Nanobody variants against a DUF1488 domain-containing protein

The target was a DUF1488 domain-containing protein from the pseudomallei group.

Target sequence: MSVMKISFPQDPPPEYCARDLVVAFPALVDGEYVQCAITAEALEDHFGAASLKEDDLLTAFDLHRGKIEHAARRMLDEIGGKPVLLHSGFFRFLYE

Starting nanobody, numbered sequentially along the chain: EVQLVESGGGVVQPGGSLRLSCAASGFTFSDYQMSWVRQAPGKGPEWVSYISSYSDRIRYADSVKGRFTISRDNSKNTLYLQMNSLRPEDTALYYCAKPEFEKPWWGSGLSSQGTLVTVSS

Predicted starting complex, target first:
């Protein structure tokens, strides 16, 4: 099994998907884009988002981007480079 | 049904200007951030610019900073891109994009026809 090469480009910037209540961001896995996202609830519960408004969610993401990308990397490794959705429960496990 | 219809493209000389428009329907436009994305022949989509739902966050790709201005009019459900100082490398199909978790624009999520901008002497 080869080791996946995972990186997180700064462009495009993260996008708030209001219908799904997630902040979406791309990963590059072996040169191909893979969808990652974190729920609004996770940003509020674990990353200090002041509210569920777009600007507050994106601000929390920007302030904690490194931790969120680290979590996404772990999940990408576990599920073989498939799309990742980081729920609040995922972070509860990490910090217990 | 979500619909995004781009217009305002055309043929222009280097140094020229164009203003692109994107008419949105089928969703609450003012709830969503919007992006302009372009795709040159034989290449993948390239992000150009982003504007938040209330225009309080705006970002540009380095290749267009200082030349392009994104704006929106929520009362008209319309997104705009003012393109100045156009260069041949700006030649592409230009799309507006609504963020969708299931169909990201960097994957297979560009569903509109776009508007063609050709910059040539």
């Amino acid at each position: 099994m080869s080791v996946m090469k995972i990186s997180f480009p700064q462009d495009p910037p993260p996008e708030y998907c209001a219908r799904d209540l997630v902040v979406a961001f791309p990963a590059l896995v072996d040169g191909e884009y893979v969808q990652c996202a974190i729920t609004a609830e996770a940003l509020e519960d674990h990353f200090g988002a002041a509210s569920l408004k777009e600007d507050d969610l994106l601000t929390a993401f920007d302030l904690h981007r490194g931790k969120i990308e680290h979590a996404a990397r772990r999940m990408l490794d576990e599920i073989g480079g498939k799309p990742v959705l980081l729920h609040s429960g995922f972070f509860r496990f990490l910090y217990e | 049904e979500v619909q995004l219809v781009e217009s305002g493209g055309g043929v222009v000389q280097p140094g020229g200007s164009l203003r692109l428009s994107c008419a949105a329907s089928g969703f609450t436009f003012s709830d969503y951030q919007m992006s302009w994305v372009r795709q040159a022949p034989g290449k993948g989509p390239e992000w150009v610019s982003y504007i938040s739902s209330y225009s309080d966050r705006i970002r540009y790709a380095d290749s267009v900073k200082g030349r392009f201005t994104i704006s929106r009019d929520n009362s008209k459900n319309t997104l705009y891109l003012q393109m100045n100082s156009l260069r041949p490398e700006d030649t592409a199909l230009y799309y507006c994009a609504k963020p969708e978790f299931e169909k990201p624009w960097w994957g297979s999520g560009l569903s509109s026809q776009g508007t063609l901008v050709t910059v040539s002497s």

All structures and outcomes described here came from model predictions, not from experiments.

The first design made the replacements P99V+E100R in the starting nanobody, the initial parent sequence. What they did was greatly reduce predicted binding. In CDR3, Pro99 had rested against target Glu15, while Glu100 had only grazed target Cys17 and Gln35. The variant could not be placed reliably on the target, so neither replacement could be singled out, and both were dropped.

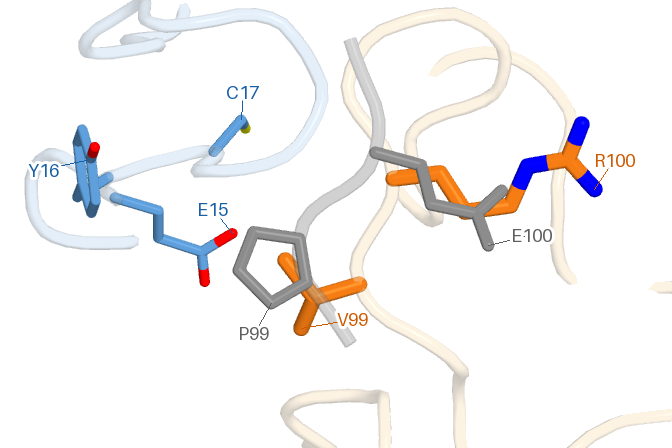
P99V+E100R near target Glu15, Tyr16 and Cys17, with old side chains in gray, new ones in orange and target residues in blue. Dashes in these pictures mark polar contacts in a single prediction; some don't hold up in repeat predictions, and the text doesn't count them.

In the P104N+W106F variant, predicted recognition of the target was poorer, and the parent sequence stayed. Binder Pro104 had lain against target Gln35, and Trp106 had spanned target Pro12, Phe25, Pro26, Tyr33 and Gln35. A smaller phenylalanine ring may have covered this largely nonpolar patch less fully, though there was no dependable structure to confirm it.

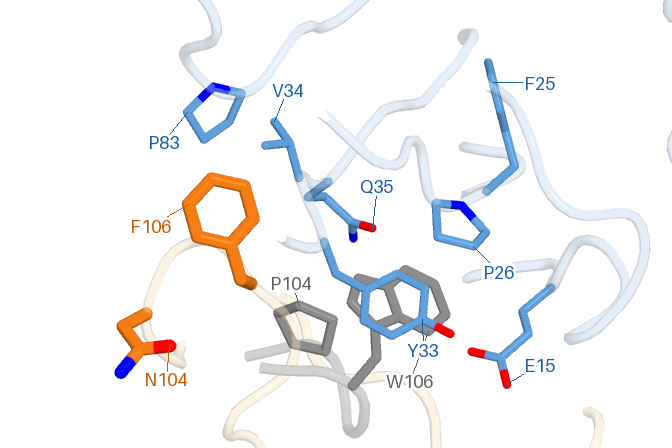
P104N+W106F overlaid on the parent's pose, with target Phe25, Pro26, Tyr33 and Gln35.

Following S35H+E100I, the target was predicted to be bound far worse than by the parent sequence. Binder Ser35 had only brushed target Glu15, and Glu100 was similarly peripheral. Histidine may have been too bulky, or isoleucine a poor substitute for an acid, but the binding mode was unresolved. Neither was kept.

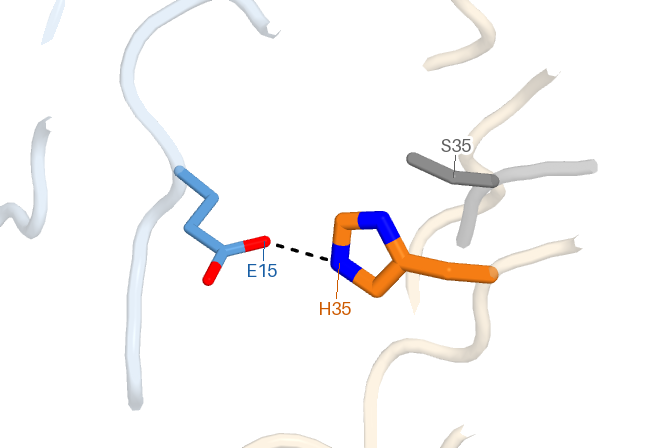
S35H beside target Glu15.

With D56G+W106F in the binder, the modelled complex was less stable, and the pair was set aside. Asp56 in CDR2 had made only glancing contact with target Asp55. The variant's position was uncertain, but a second setback involving Phe106 was consistent with a preference for the larger tryptophan.

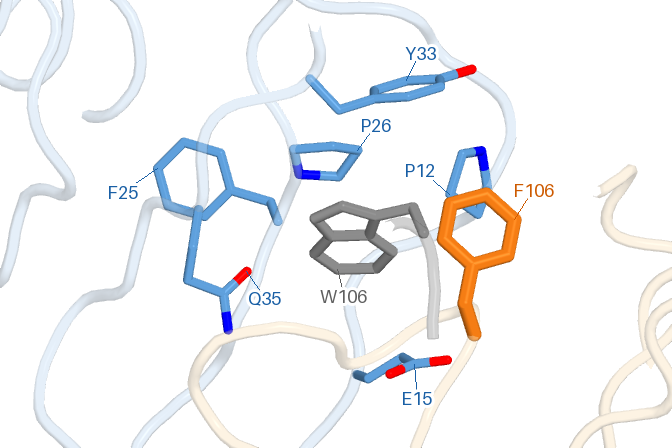
W106F overlaid on the parent's pose, with target Pro12, Phe25, Pro26 and Tyr33.

What Y54S+P104N did was sharply reduce predicted binding, so the parent sequence was retained. Binder Tyr54 had no lasting partner on the target, whereas Pro104 had met target Gln35. Losing the rigid proline may have loosened CDR3, although the design gave no trustworthy pose and did not separate the two replacements.

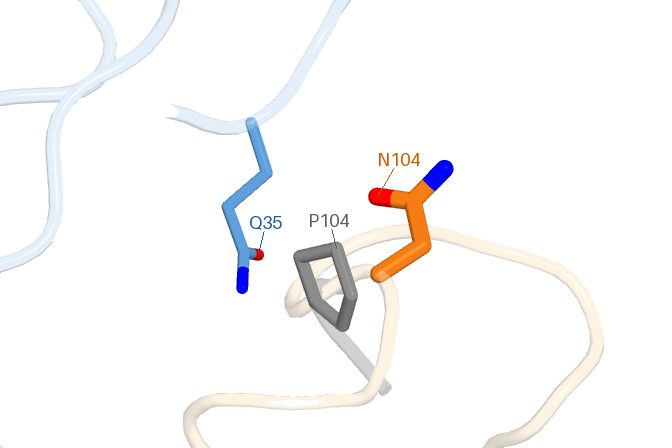
P104N beside target Gln35.

In the R59Y variant, computed recognition was poorer, and arginine stayed. Arg59 in CDR2 had made no consistent contact, and the variant had no well-defined placement, so contacts did not explain the result. Removing a positive charge may have been unfavorable against this acidic site.

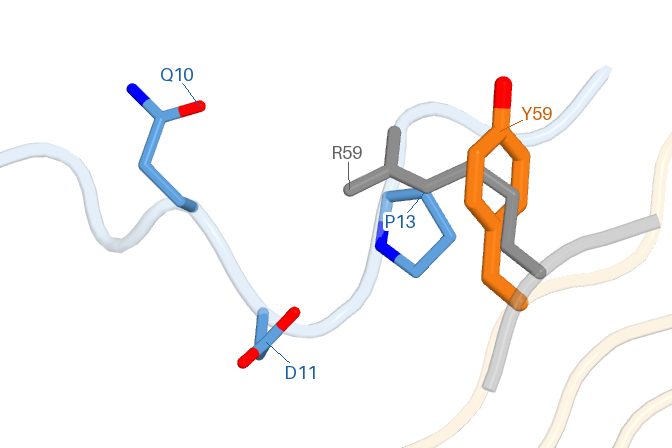
R59Y with target Gln10, Asp11 and Pro13.

Following Q33N+P99L, the target was expected to be bound much more weakly, and the design was discarded. Gln33 in CDR1 had lain against target Glu15 and hydrogen-bonded to the backbone of target Tyr16. The shorter asparagine might not have reached that backbone, and leucine lacked the ring of binder Pro99. No reliable complex emerged to distinguish these explanations.

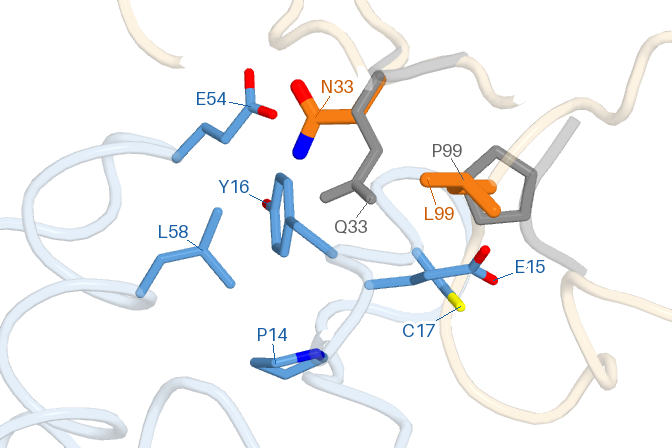
Q33N+P99L overlaid on the parent's pose, with target Glu15, Tyr16 and Cys17.

Once the binder acquired G107L, the predicted complex was more stable. Framework residue Gly107, with no side chain, had made no steady contact. Leu107 reached target Tyr33, and binder Phe101 also gained contact with target Cys17. Leucine against the aromatic ring probably extended the nonpolar contact made by neighboring Trp106. This design became the parent sequence.

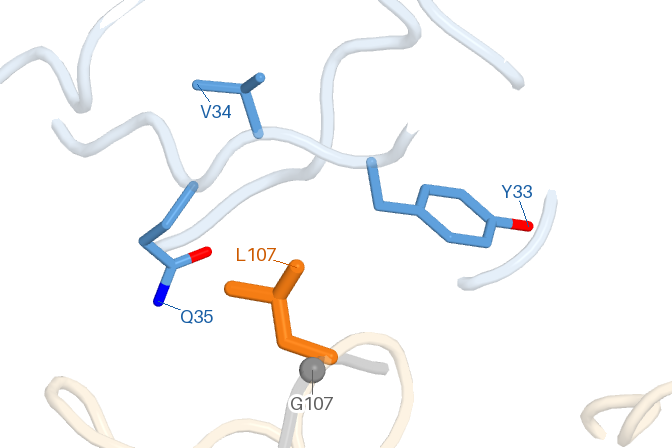
G107L with target Tyr33, Val34 and Gln35.

What Y54S+E100D did was boost predicted binding, and both replacements were carried forward. The contacts offered no explanation: binder position 54 still lacked a regular partner, and Asp100 skimmed target Cys17 and Gln35 as glutamate had. The shorter acid may have suited the loop, but its share was not isolated. Tolerance of Ser54 here pointed toward P104N as the problem in the earlier pairing.

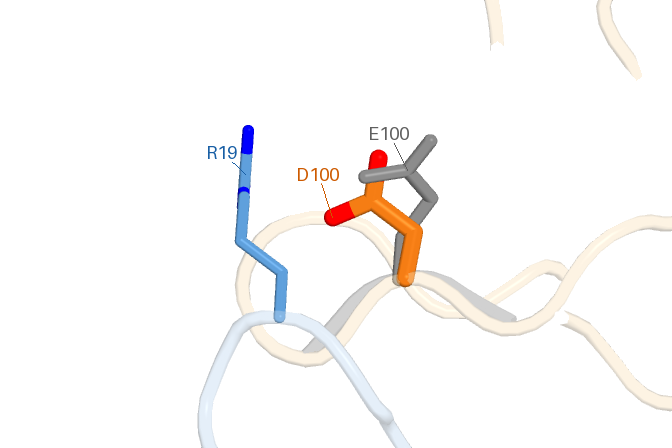
E100D with target Arg19.

In the Y32T+D56E variant, predicted recognition was better, making it the new parent sequence. Thr32 gave up the tyrosine's contact with target Ala18, and Glu56, like the aspartate before it, sat near the like charge of target Asp55. Binder Pro99 gained contact with target Tyr16, while Arg57 lost its salt bridge to target Asp55. A small shift in seating may have helped, but these mixed changes gave no clear cause.

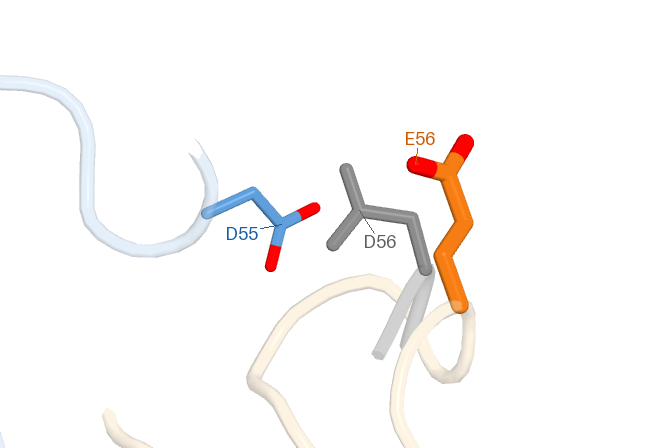
D56E beside target Asp55.

Following R57K+P99N, the target was predicted to be held far less well, and neither replacement was kept. Arg57 in CDR2 had lain along target Asp55 and Leu58, hydrogen-bonded to Thr59 and formed a salt bridge with Asp62. Lysine kept the charge but lacked the broad guanidinium group that can serve several partners. With binder Pro99 also gone and the pose unresolved, either loss could have been responsible.

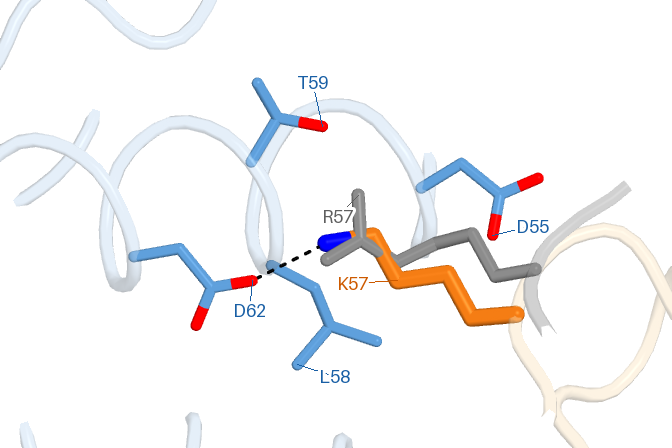
R57K with target Asp55, Leu58, Thr59 and Asp62.

With D31M+S54T in the binder, the computed complex was less stable, so the parent sequence stood. Asp31 had grazed target Glu54, and Met31 grazed target Ala18 instead. Thr54 lost the serine's faint contact with target Asp55. Such marginal contacts explained little, though leaving a nonpolar methionine exposed may have carried a cost.

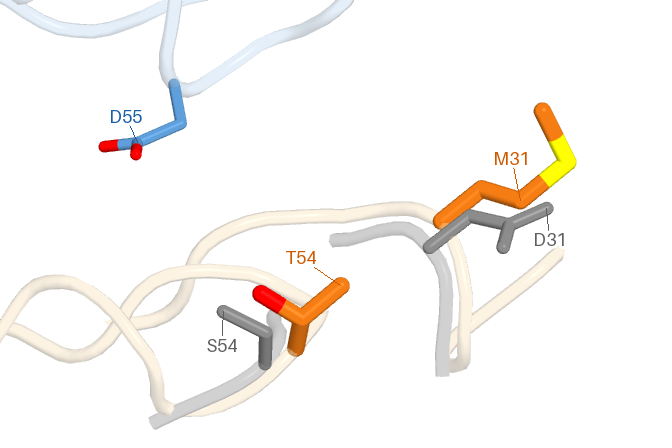
D31M+S54T with target Asp55.

What S52R did was reduce predicted binding, and it was not adopted. Binder Ser52 had only brushed target Glu54 and Asp55. Arg52 lay against both and against target Leu58, hydrogen-bonded to Thr59 and the Asp55 backbone, and formed salt bridges with Asp55 and Asp62. However, binder Arg57 lost its hold on target Leu58 and Asp62. The new arginine seemed to compete for a site that was already well occupied.

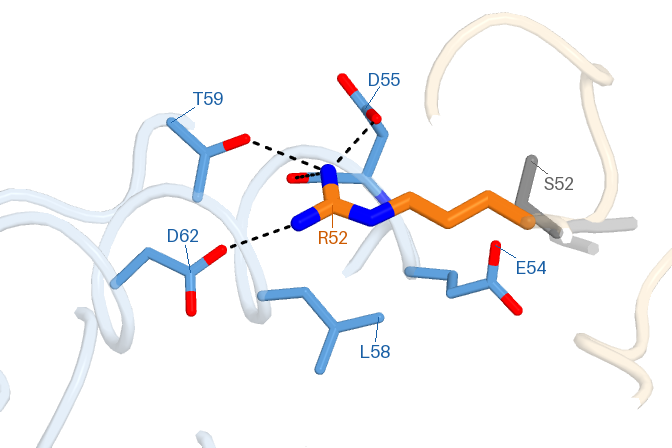
S52R with target Glu54, Asp55, Leu58, Thr59 and Asp62.

In the P99M+D100E variant, modelled recognition was far poorer, and the pair was dropped. In the parent sequence, Pro99 fitted against target Glu15, Tyr16 and Cys17, which a flexible methionine may have been unable to reproduce. Glu100 merely restored the starting residue, making proline loss the likelier cause, though no dependable pose was available.

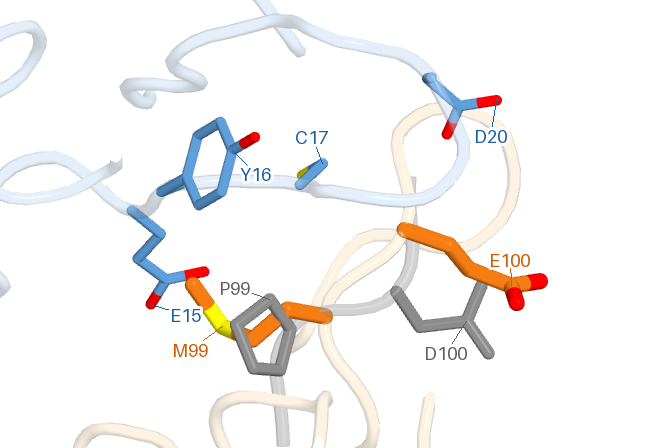
P99M+D100E with target Glu15, Tyr16, Cys17 and Asp20.

Following D31G+S53A, the target was expected to be bound worse than by the parent sequence, which was retained. Ala53 kept the backbone hydrogen bond to target Glu54 but lost the one made by the serine hydroxyl. Gly31 lost a light touch on the same target residue. The missing hydroxyl was a plausible cause, as was added flexibility in CDR1.

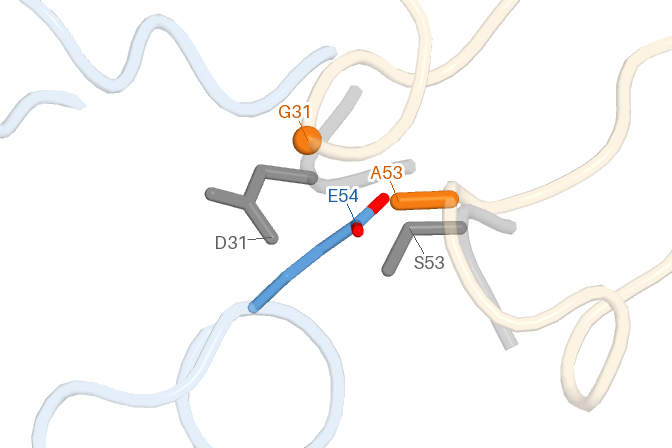
D31G+S53A beside target Glu54.

Once the binder acquired P99Y, the predicted complex was far less stable, and proline stayed. The variant could not be positioned with confidence, but this design did isolate binder position 99. Together with the paired valine, leucine, asparagine and methionine replacements, it suggested that proline's compact ring and constrained backbone were needed against the target strand from Glu15 to Cys17.

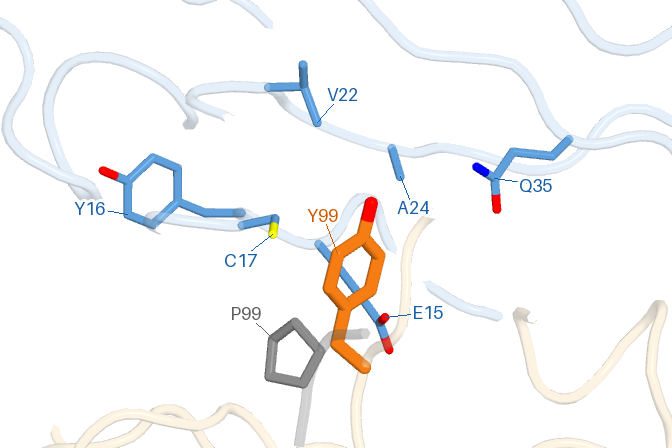
P99Y with target Glu15, Tyr16, Cys17, Val22, Ala24 and Gln35.

What R57N+D100G did was greatly weaken predicted binding, and the design was set aside. Binder Asn57 hydrogen-bonded to target Asp55, as Ser52 now did, but the arginine's contacts with target Leu58, Thr59 and Asp62 were gone. A short, neutral amide probably could not replace that reach and charge. Gly100 remained at the edge of the interface and may also have loosened CDR3.

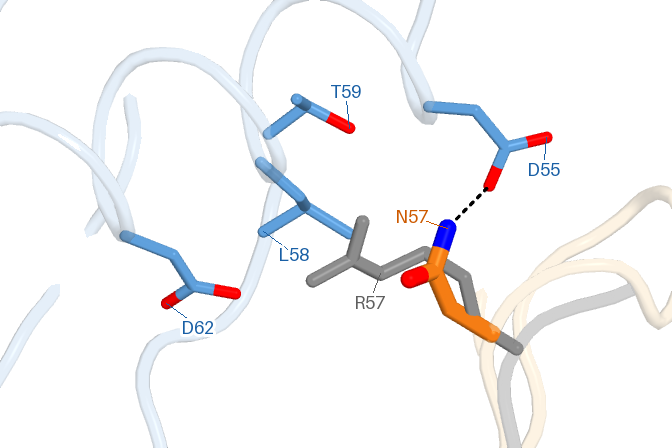
R57N with target Asp55, Leu58, Thr59 and Asp62.

In the E56D+D100N variant, predicted recognition was far poorer, and the parent sequence was kept. Binder Asp56 remained near the like charge of target Asp55, Asn100 only grazed target Glu15, and binder Gln33 gained packing against target Tyr16. These small changes did not explain so large a loss. Since earlier parents had carried Asp56, the missing charge at position 100 was the more likely cause.

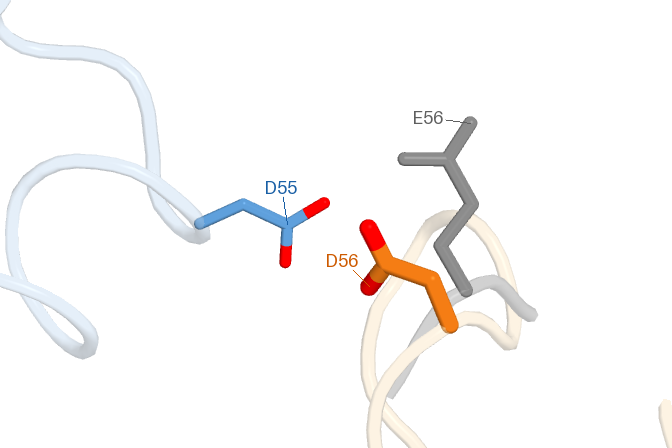
E56D beside target Asp55.

The best design overall carried Y32T+Y54S+D56E+E100D+G107L. It was predicted to bind far better than the starting nanobody, and its interface was modelled with moderate confidence.

Final sequence: EVQLVESGGGVVQPGGSLRLSCAASGFTFSDTQMSWVRQAPGKGPEWVSYISSSSERIRYADSVKGRFTISRDNSKNTLYLQMNSLRPEDTALYYCAKPDFEKPWWLSGLSSQGTLVTVSS

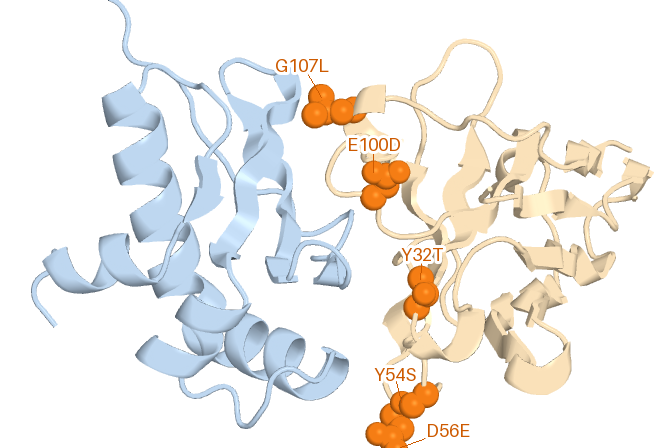
The whole final complex, with the target in pale blue, the binder in pale orange and side chains that differ from the start as orange spheres.

The predictions favored a binder that covered the target's nonpolar surface with rings and hydrophobic side chains. Pro99 sat against target Glu15 to Cys17, Phe101 against target Cys17, Asp20, Val22, Gln35 and Ala37, and Trp106 across the patch around target Phe25 and Pro26. Binder Trp47 and Trp105 met the loop around target Pro12. Leucine at 107, against target Tyr33, was the only gain traced to a single replacement.

For polar contacts, the predictions favored Gln33 at the backbone of target Tyr16, a serine hydroxyl at 53 for target Glu54, and arginine at 57 reaching target Thr59 and Asp62. They also favored keeping binder Arg59 and, less certainly, Pro104 and an aspartate at 100. They argued most strongly against replacing Pro99. A competing arginine at 52 was also disfavored, as were smaller side chains at 57 and 106, although those were tested only alongside other replacements.